A phenylalanine in a loop of the target, a zinc ribbon domain-containing protein from Bacteroidota, lay at the centre of the binding site, with side chains from a nanobody's CDR1 and CDR3 gathered around it. Every structure and binding outcome described here was predicted, and none was measured.

Target sequence: MDKELAKYIIKYYGGLLNDYERKAYQHILSMSKLGWRRKNKKLLKAYESKGWISTDPKVLELIKNGTEEFFRITAQRILNDHNEQIFINNCSKCKKLTRTPEARQCRHCGNKWFDESKPE

Starting nanobody: QVQLQESGGGLVQAGGSLRLSCAASGSTDGINNMGWYRQAPGKQRELVAHSFTTNLNLYADSVKGRFTISRDNAKNTVYLQMNSLKPEDTAVYYCNARKRRRYGGFEQYWGQGTQVTVSS

Structure prediction before any mutation:
């Protein structure tokens, strides 16, 4: 699965994450925000107590091969389990993935759909 | 709106093949994703195959290697080639299409269904 598509699915269909995936995603985001401050054990403990990072082996197993692999595997599970709820919004002209499920214009070729003079 | 017309169902002996077609007509601009679902008597509707992009097709595990989904975007038509058919494949097969909605989300359209019966 393409990296951009995996990020699209997780960002816009994040309500379909299971509990371990949600904790793993939060852990990734929190560790990114901490940056090099990850060396501060007291700060890590505070984050853990708030649920912003996890020490649960099941959560850590999901991210052991890195962020990109987590996104790819998790997006594929969402497609497998929840396919009826997923809309992949490709441009009709250039066929490339648009920014969001609700995008009204292709960021790649400029093609627009839904004329603003016809708001229906 | 969008009308979906399935064809190609029928009675076939086990080990045989069928090709289903589903043509979309009406307001087809914005149709992005098309696929096939099936429902056997007394069971819930289940995914068979869904084409999200030219490079992303999803198959149920029970049909992998036997069924192939394909699209003709110029005709707004999706096909399901079904090989090595088994009695367990007996069901009503429904076409599904997903279309962008102007103000968020997407619309789903379903065909009337076509019966596939596989005799032993």
């Amino acid at each position: 699965m393409d990296k951009e598509l995996a990020k699209y699915i997780i960002k816009y269909y994040g309500g379909l994450l299971n509990d371990y995936e949600r904790k793993a995603y939060q852990h990734i985001l929190s560790m990114s925000k901490l940056g090099w401050r990850r060396k501060n054990k007291k700060l890590l403990k505070a984050y853990e107590s708030k649920g912003w990072i996890s020490t649960d082996p099941k959560v850590l197993e999901l991210i052991k091969n890195g962020t990109e692999e987590f996104f790819r595997i998790t997006a594929q599970r969402i497609l497998n389990d929840h396919n009826e709820q997923i809309f992949i919004n490709n441009c009709s002209k250039c066929k490339k993935l648009t920014r969001t499920p609700e995008a009204r214009q292709c960021r790649h070729c400029g093609n627009k759909w839904f004329d603003e003079s016809k708001p229906e | 709106q969008v009308q979906l017309q399935e064809s190609g169902g029928g009675l076939v002996q086990a080990g045989g093949s069928l090709r289903l077609s589903c043509a979309a007509s009406g307001s087809t601009d914005g149709i992005n994703n098309m696929g096939w679902y099936r429902q056997a008597p007394g069971k819930q509707r289940e995914l068979v195959a869904h084409s999200f992009t030219t490079n992303l097709n999803l198959y149920a595990d029970s049909v992998k290697g036997r069924f192939t989904i394909s699209r003709d975007n110029a005709k707004n038509t999706v096909y399901l080639q079904m090989n090595s058919l088994k009695p367990e494949d007996t069901a009503v097969y429904y076409c599904n299409a997903r279309k962008r909605r102007r103000y968020g989300g997407f619309e789903q359209y379903w065909g009337q269904g076509t019966q596939v019966t596989v005799s032993s």

With each chain numbered sequentially rather than by an antibody scheme, that phenylalanine was F87. The binder's CDR2 and framework met the neighbouring target residues L79, N80, N83 and E84, while CDR3 extended to the target's W113, F114 and C-terminal tail. Each candidate was made from the baseline, the best design up to that point, and its edits were carried forward only if it outranked that baseline.

## Candidate 1: R100G

Binder R100, in CDR3, lay against target F87, W113 and F114 and hydrogen-bonded to N89, S92 and the N90 backbone. Replacing it with glycine was predicted to be harmless. G100 only grazed target F87 and F114, so the contacts did not explain this tolerance.

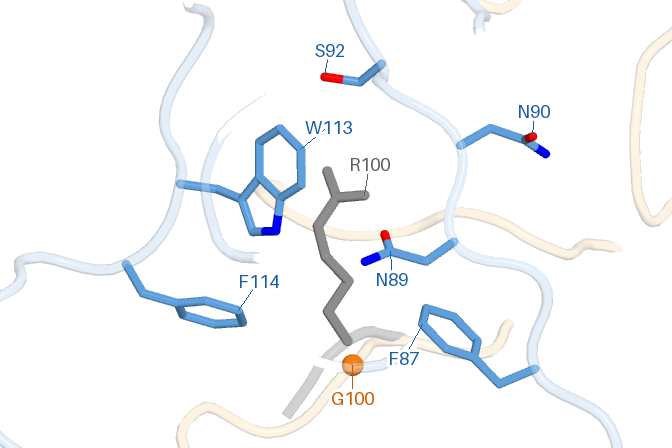
R100G, with the old side chain in gray, the new residue in orange and target residues including F87, W113 and F114 in blue. Each close-up shows one of several predicted models, with close polar atoms joined by dashes; the description keeps to bonds found in a majority of the models.

## Candidate 2: Y103I

Isoleucine replaced binder Y103, a CDR3 residue resting on target P119. The ranking hardly moved. I103 merely brushed target R104, and binder R102 lost target K118 and E120, suggesting that the end of the tail contributed little.

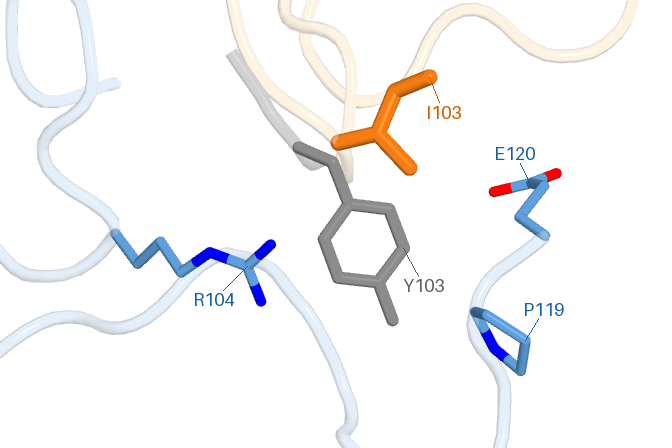
Y103I beside target R104, P119 and E120.

## Candidate 3: R98K

Binder R98, in CDR3, hydrogen-bonded to the target backbone at N83 and I86 and touched E84 and F87. With lysine there, the candidate ranked better and became the baseline. K98 kept both backbone bonds and the F87 contact while adding a bond to the target N83 side chain, and binder H50 and T53 gained contacts. The smaller cationic group probably fitted more easily among these acceptors.

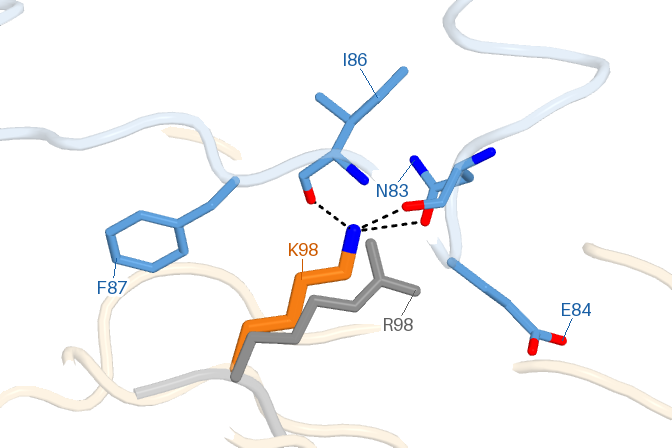
R98K among target N83, E84, I86 and F87.

## Candidate 4: L58G/G104P/G105N

In the binder, CDR2's L58 covered target L79 and N80, while CDR3's G104 skimmed target E102 and G105 bonded to it through its backbone. The predicted effect of L58G/G104P/G105N was negative. G58 and P104 made no lasting contact, and N105 touched E102 without the bond. Lost hydrophobic packing or a loop constrained by proline could have been responsible.

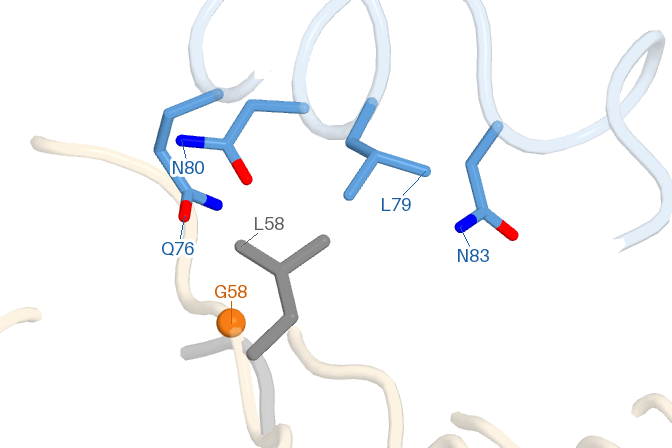
L58G near target Q76, L79, N80 and N83.

## Candidate 5: R100Y

Tyrosine replaced binder R100, which touched target F87, W113 and F114 and bonded to N89 and N90. This candidate was predicted to bind more weakly. Y100 kept the aromatic neighbours and reached target R104 but formed neither bond. Its rigid ring may have fitted this partly polar site poorly.

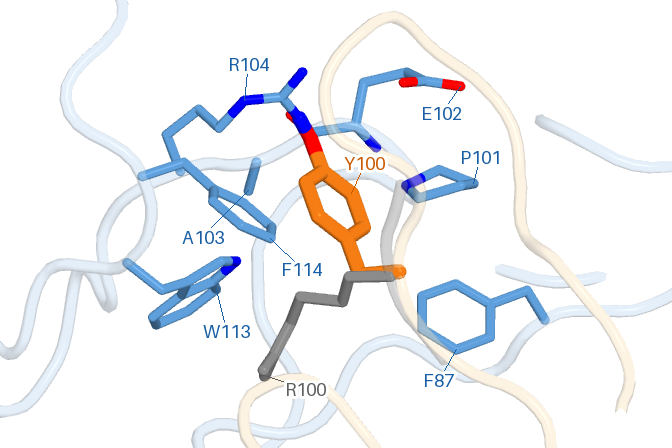
R100Y with target F87, R104, W113 and F114.

## Candidate 6: R100V

The same arginine, between the target's aromatic rings and asparagines, was changed to valine. The candidate ranked worse. V100 still touched target F87, W113 and F114, without hydrogen bonds. Because glycine had been tolerated, albeit before R98K, an awkward hydrophobic group seemed a likelier cause than the missing bonds alone.

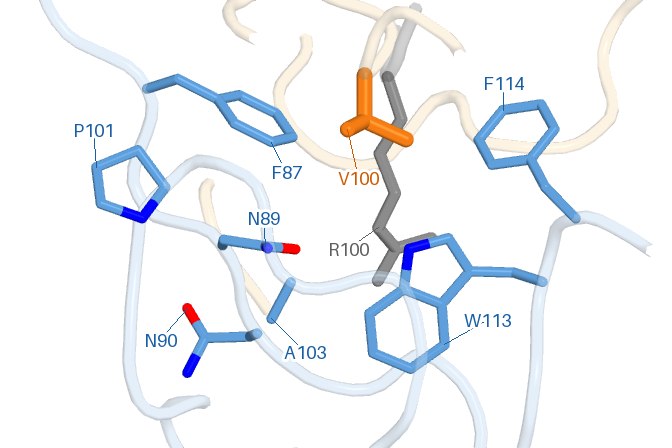
R100V with target F87, N89, W113 and F114.

## Candidate 7: R102L

Binder R102, in CDR3, touched target F114, bonded to the D115 backbone and used its own backbone to bond to target R104, despite their like charges. Leucine here was predicted to be harmful. L102 retained only F114, which binder R100 no longer touched. The loop may have settled less favourably, although the contacts gave no firm explanation.

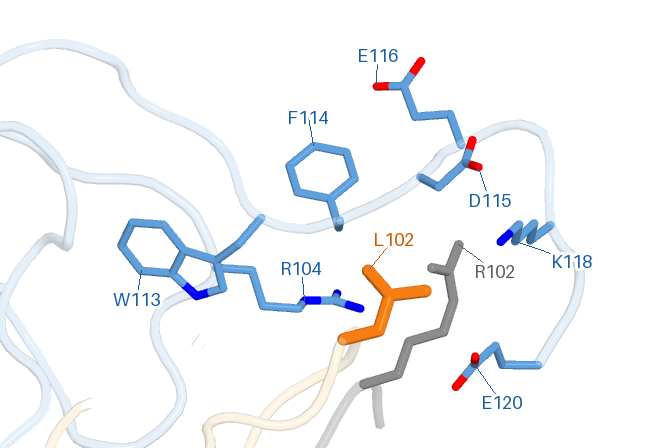
R102L near target R104, F114 and D115.

## Candidate 8: N32H/N33I/R100Y

Binder N32 and N33, in CDR1, bonded to the target backbone at N90 and I88, and R100 lay among the target's aromatic rings. N32H/N33I/R100Y ranked far worse. No reliable binding arrangement emerged, so new contacts could not be assigned. R100Y had been unfavourable alone, and disturbing CDR1's backbone recognition plausibly added to the damage.

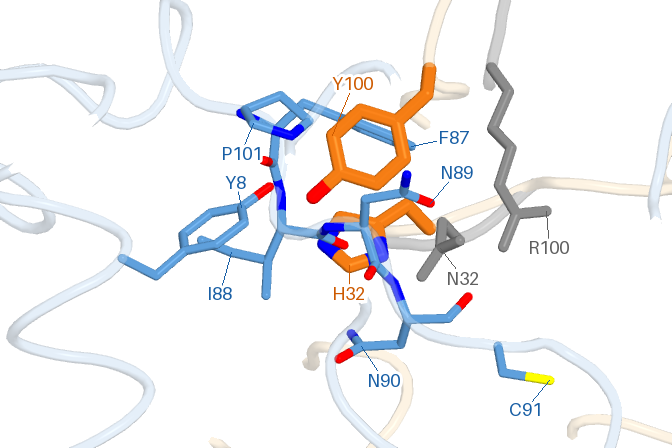
R100Y and N32H, with the variant superimposed on the earlier design's pose, near target F87, I88 and N90.

## Candidate 9: N32D/L58I/G105K

These edits altered binder N32, which met target F87 and N90; L58, on target L79 and N80; and G105, bonded to target E102. Their predicted effect was neutral. D32 kept F87 and I58 kept L79, whereas K105 found no stable partner. Similar size at 32 and retained hydrophobicity at 58 may have sufficed, and the E102 bond appeared dispensable.

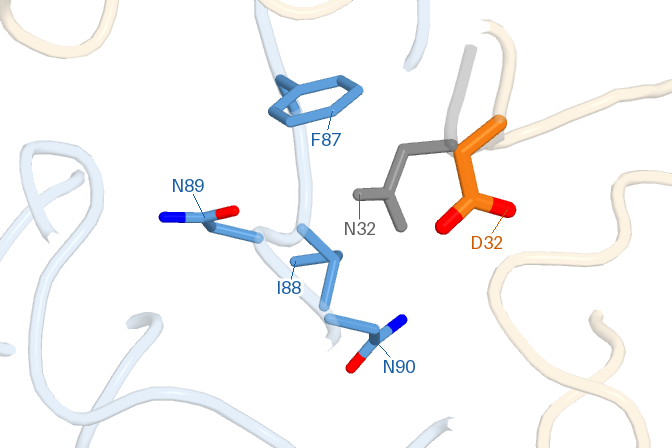
N32D beside target F87, I88, N89 and N90.

## Candidate 10: T54E/R100Q/Q108M

Binder T54, in CDR2, had no regular partner, R100 spanned the target's rings and asparagines, and CDR3's Q108 bonded to the target E84 backbone. T54E/R100Q/Q108M ranked level with the baseline. E54 remained free, and M108 leaned on E84. Q100 touched target F87 and F114 and bonded to W113 and the E102 and A103 backbones, suggesting that a flexible polar side chain could find substitute partners.

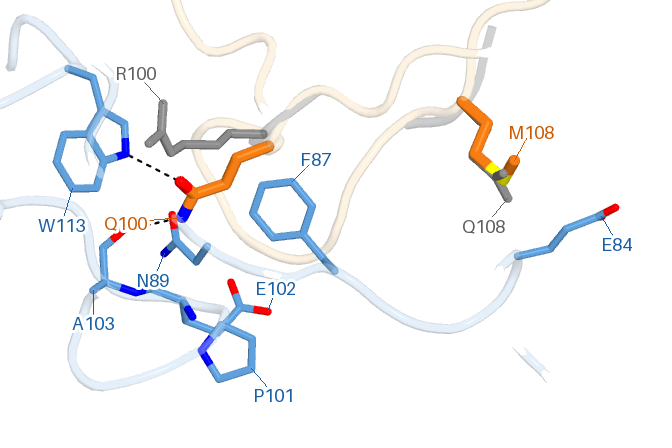
R100Q and Q108M with target E84, F87, E102, A103 and W113.

## Candidate 11: N32H/G104D/F106A

Binder F106, in CDR3, lay along target Q85, I86 and F87, while N32 met target F87 and N90 and G104 grazed target E102. N32H/G104D/F106A was predicted to bind much more weakly. H32 and A106 retained only F87, and D104 sat near the acidic E102. Lost ring packing, the missing N90 bond and charge repulsion were all plausible causes, and none was isolated.

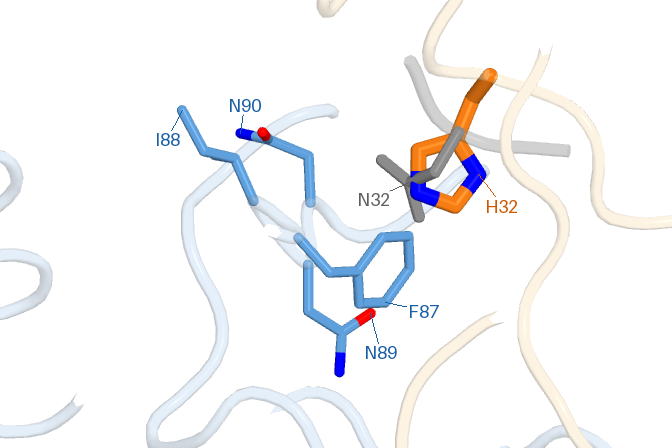
N32H beside target F87, I88, N89 and N90.

## Candidate 12: T54D/R102M/F106T

Here the edits fell on the binder's unengaged T54, on R102, which met target R104, F114 and D115, and on F106, which covered target Q85 to F87. The predicted effect was negative. D54 brushed target K95, M102 touched target F114, E116 and K118, and T106 kept only F87. Either CDR3 edit could have accounted for the decline.

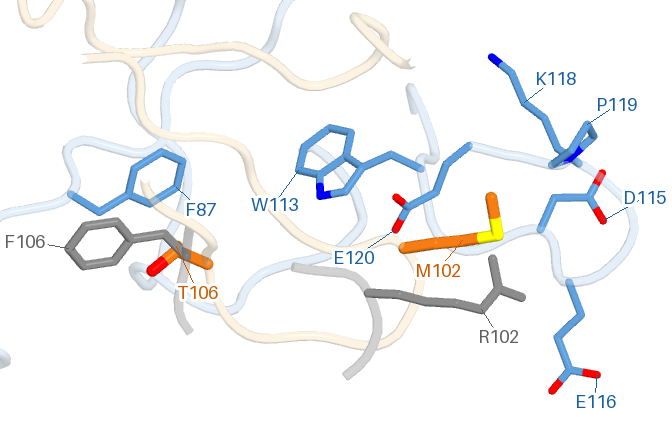
R102M and F106T with target F87, D115, E116 and K118.

## Candidate 13: L56N/R101A/G105F

Binder L56, in CDR2, rested on target L5, CDR3's R101 skimmed target F114, and G105 bonded to target E102. L56N/R101A/G105F was predicted to be harmless. N56 kept L5 and bonded to target D2, A101 remained marginal, and F105 had no persistent contact. Binder R102 lost both its hydrogen bonds, so these were presumably either dispensable or offset by the gains.

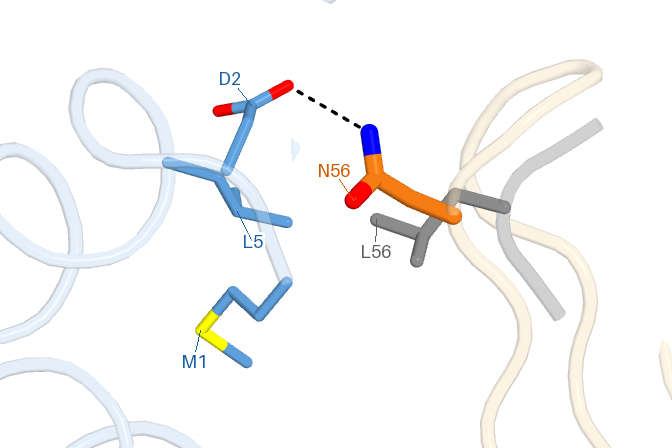
L56N near target M1, D2 and L5.

## Candidate 14: T53D/R101N/R102V

Binder T53, in CDR2, touched target N90, R101 grazed target F114, and R102 engaged target R104, F114 and D115. T53D/R101N/R102V left the ranking essentially unchanged. D53 formed a salt bridge with target K95, N101 brushed target W113, and V102 touched W113 and F114 while keeping the backbone bond to R104. The salt bridge may have masked a cost of losing R102.

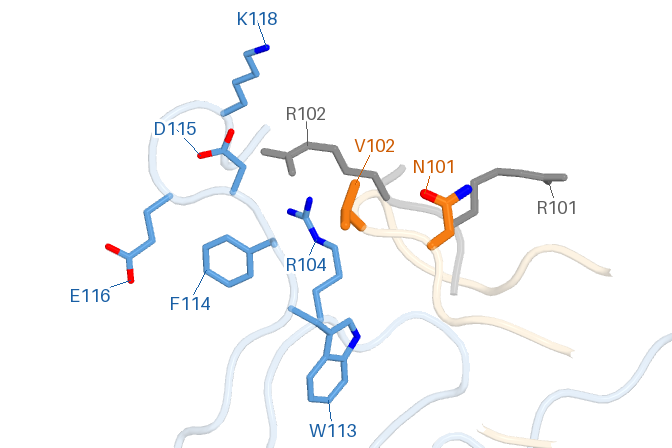
R102V and R101N with target R104, W113 and F114.

## Candidate 15: R102S/G104D/F106Y

Within the binder's CDR3, R102 reached target R104, F114 and D115, G104 bordered target E102, and F106 covered target Q85 to F87. The predicted effect of R102S/G104D/F106Y was strongly negative. S102 and D104 made only glancing contacts, while Y106 kept F87 but traded Q85 and I86 for a bond to the target E84 backbone. Reduced packing and an acid beside E102 may together have loosened the loop.

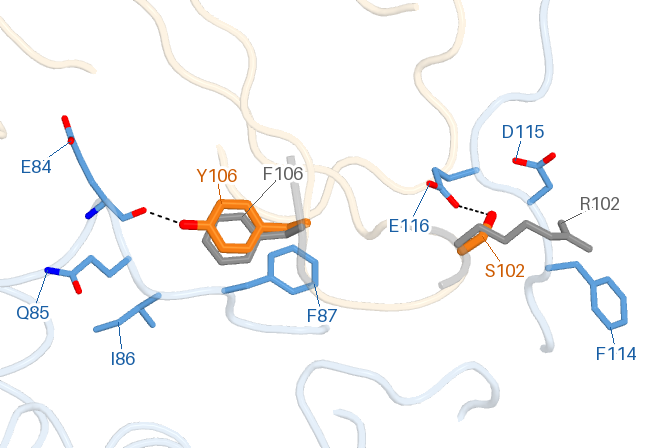
R102S and F106Y with target E84, F87, F114 and D115.

## Candidate 16: K99R

Arginine replaced binder K99, a CDR3 residue in slight contact with target F87. Predicted binding stayed about the same. R99 was equally peripheral, probably because the edit preserved the charge and reached no new partner.

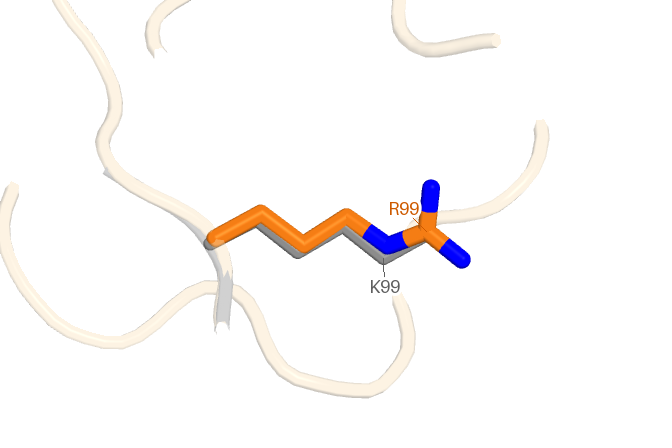
K99R, with no target residue near enough to be drawn.

## Candidate 17: I31V/T54G/L56F

Binder I31, in CDR1, and T54 had no consistent contacts, and L56 touched only target L5. I31V/T54G/L56F was predicted to bind more tightly and became the baseline. F56 spread across target M1, L5 and L79, G54 grazed target N90 and K95, and V31 remained unengaged. Broader hydrophobic coverage by the ring was a likely reason, although no edit was tested alone.

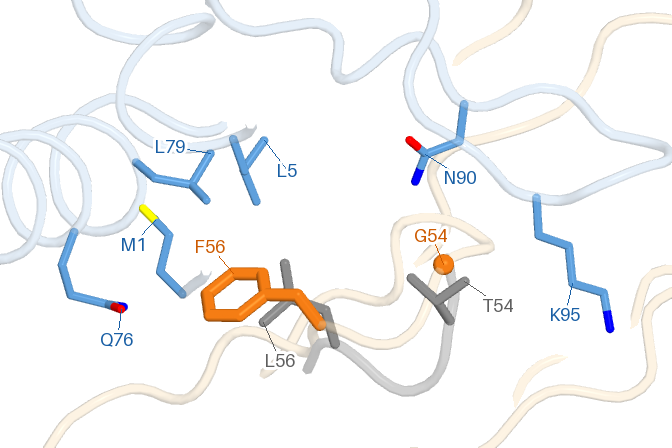
L56F and T54G with target M1, L5, L79, N90 and K95.

## The resulting interface

The best design, candidate 17, carried I31V/T54G/L56F/R98K. It ranked far better than the start, and its interface was predicted with confidence.

Final sequence: QVQLQESGGGLVQAGGSLRLSCAASGSTDGVNNMGWYRQAPGKQRELVAHSFTGNFNLYADSVKGRFTISRDNAKNTVYLQMNSLKPEDTAVYYCNAKKRRRYGGFEQYWGQGTQVTVSS

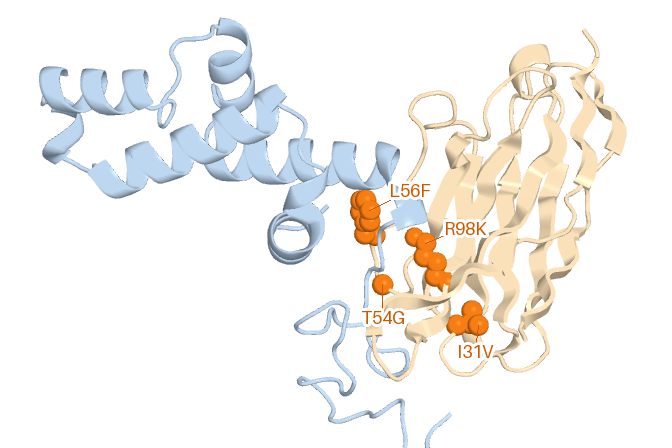
The whole final complex, with the target in pale blue, the binder in pale orange and side chains that differ from the start as orange spheres.

The predictions favored a binder that surrounded target F87 and hydrogen-bonded to the backbone on either side. On the binder, this meant lysine at 98, the only edit shown to help by itself, together with small polar side chains at 32 and 33 and phenylalanine at 106, preferences inferred from combined edits. Hydrophobic binder residues at 52, 56 and 58 covered the patch around target L79, with a ring at 56 and glycine at 54 in the best combination. Framework Y37 and R45 engaged target N83 and E84 but were never varied.

At binder position 100, the predictions accepted arginine, glutamine or glycine and disfavored tyrosine and valine. Arginine remained the safest choice at 102, where leucine ranked worse and valine was tolerated in one combination. Positions 99, 101, 103 and 105 appeared permissive. The other edits to avoid, each seen only in combinations that ranked worse, were histidine at 32, isoleucine at 33, glycine at 58, and the tested replacements of binder G104 and F106.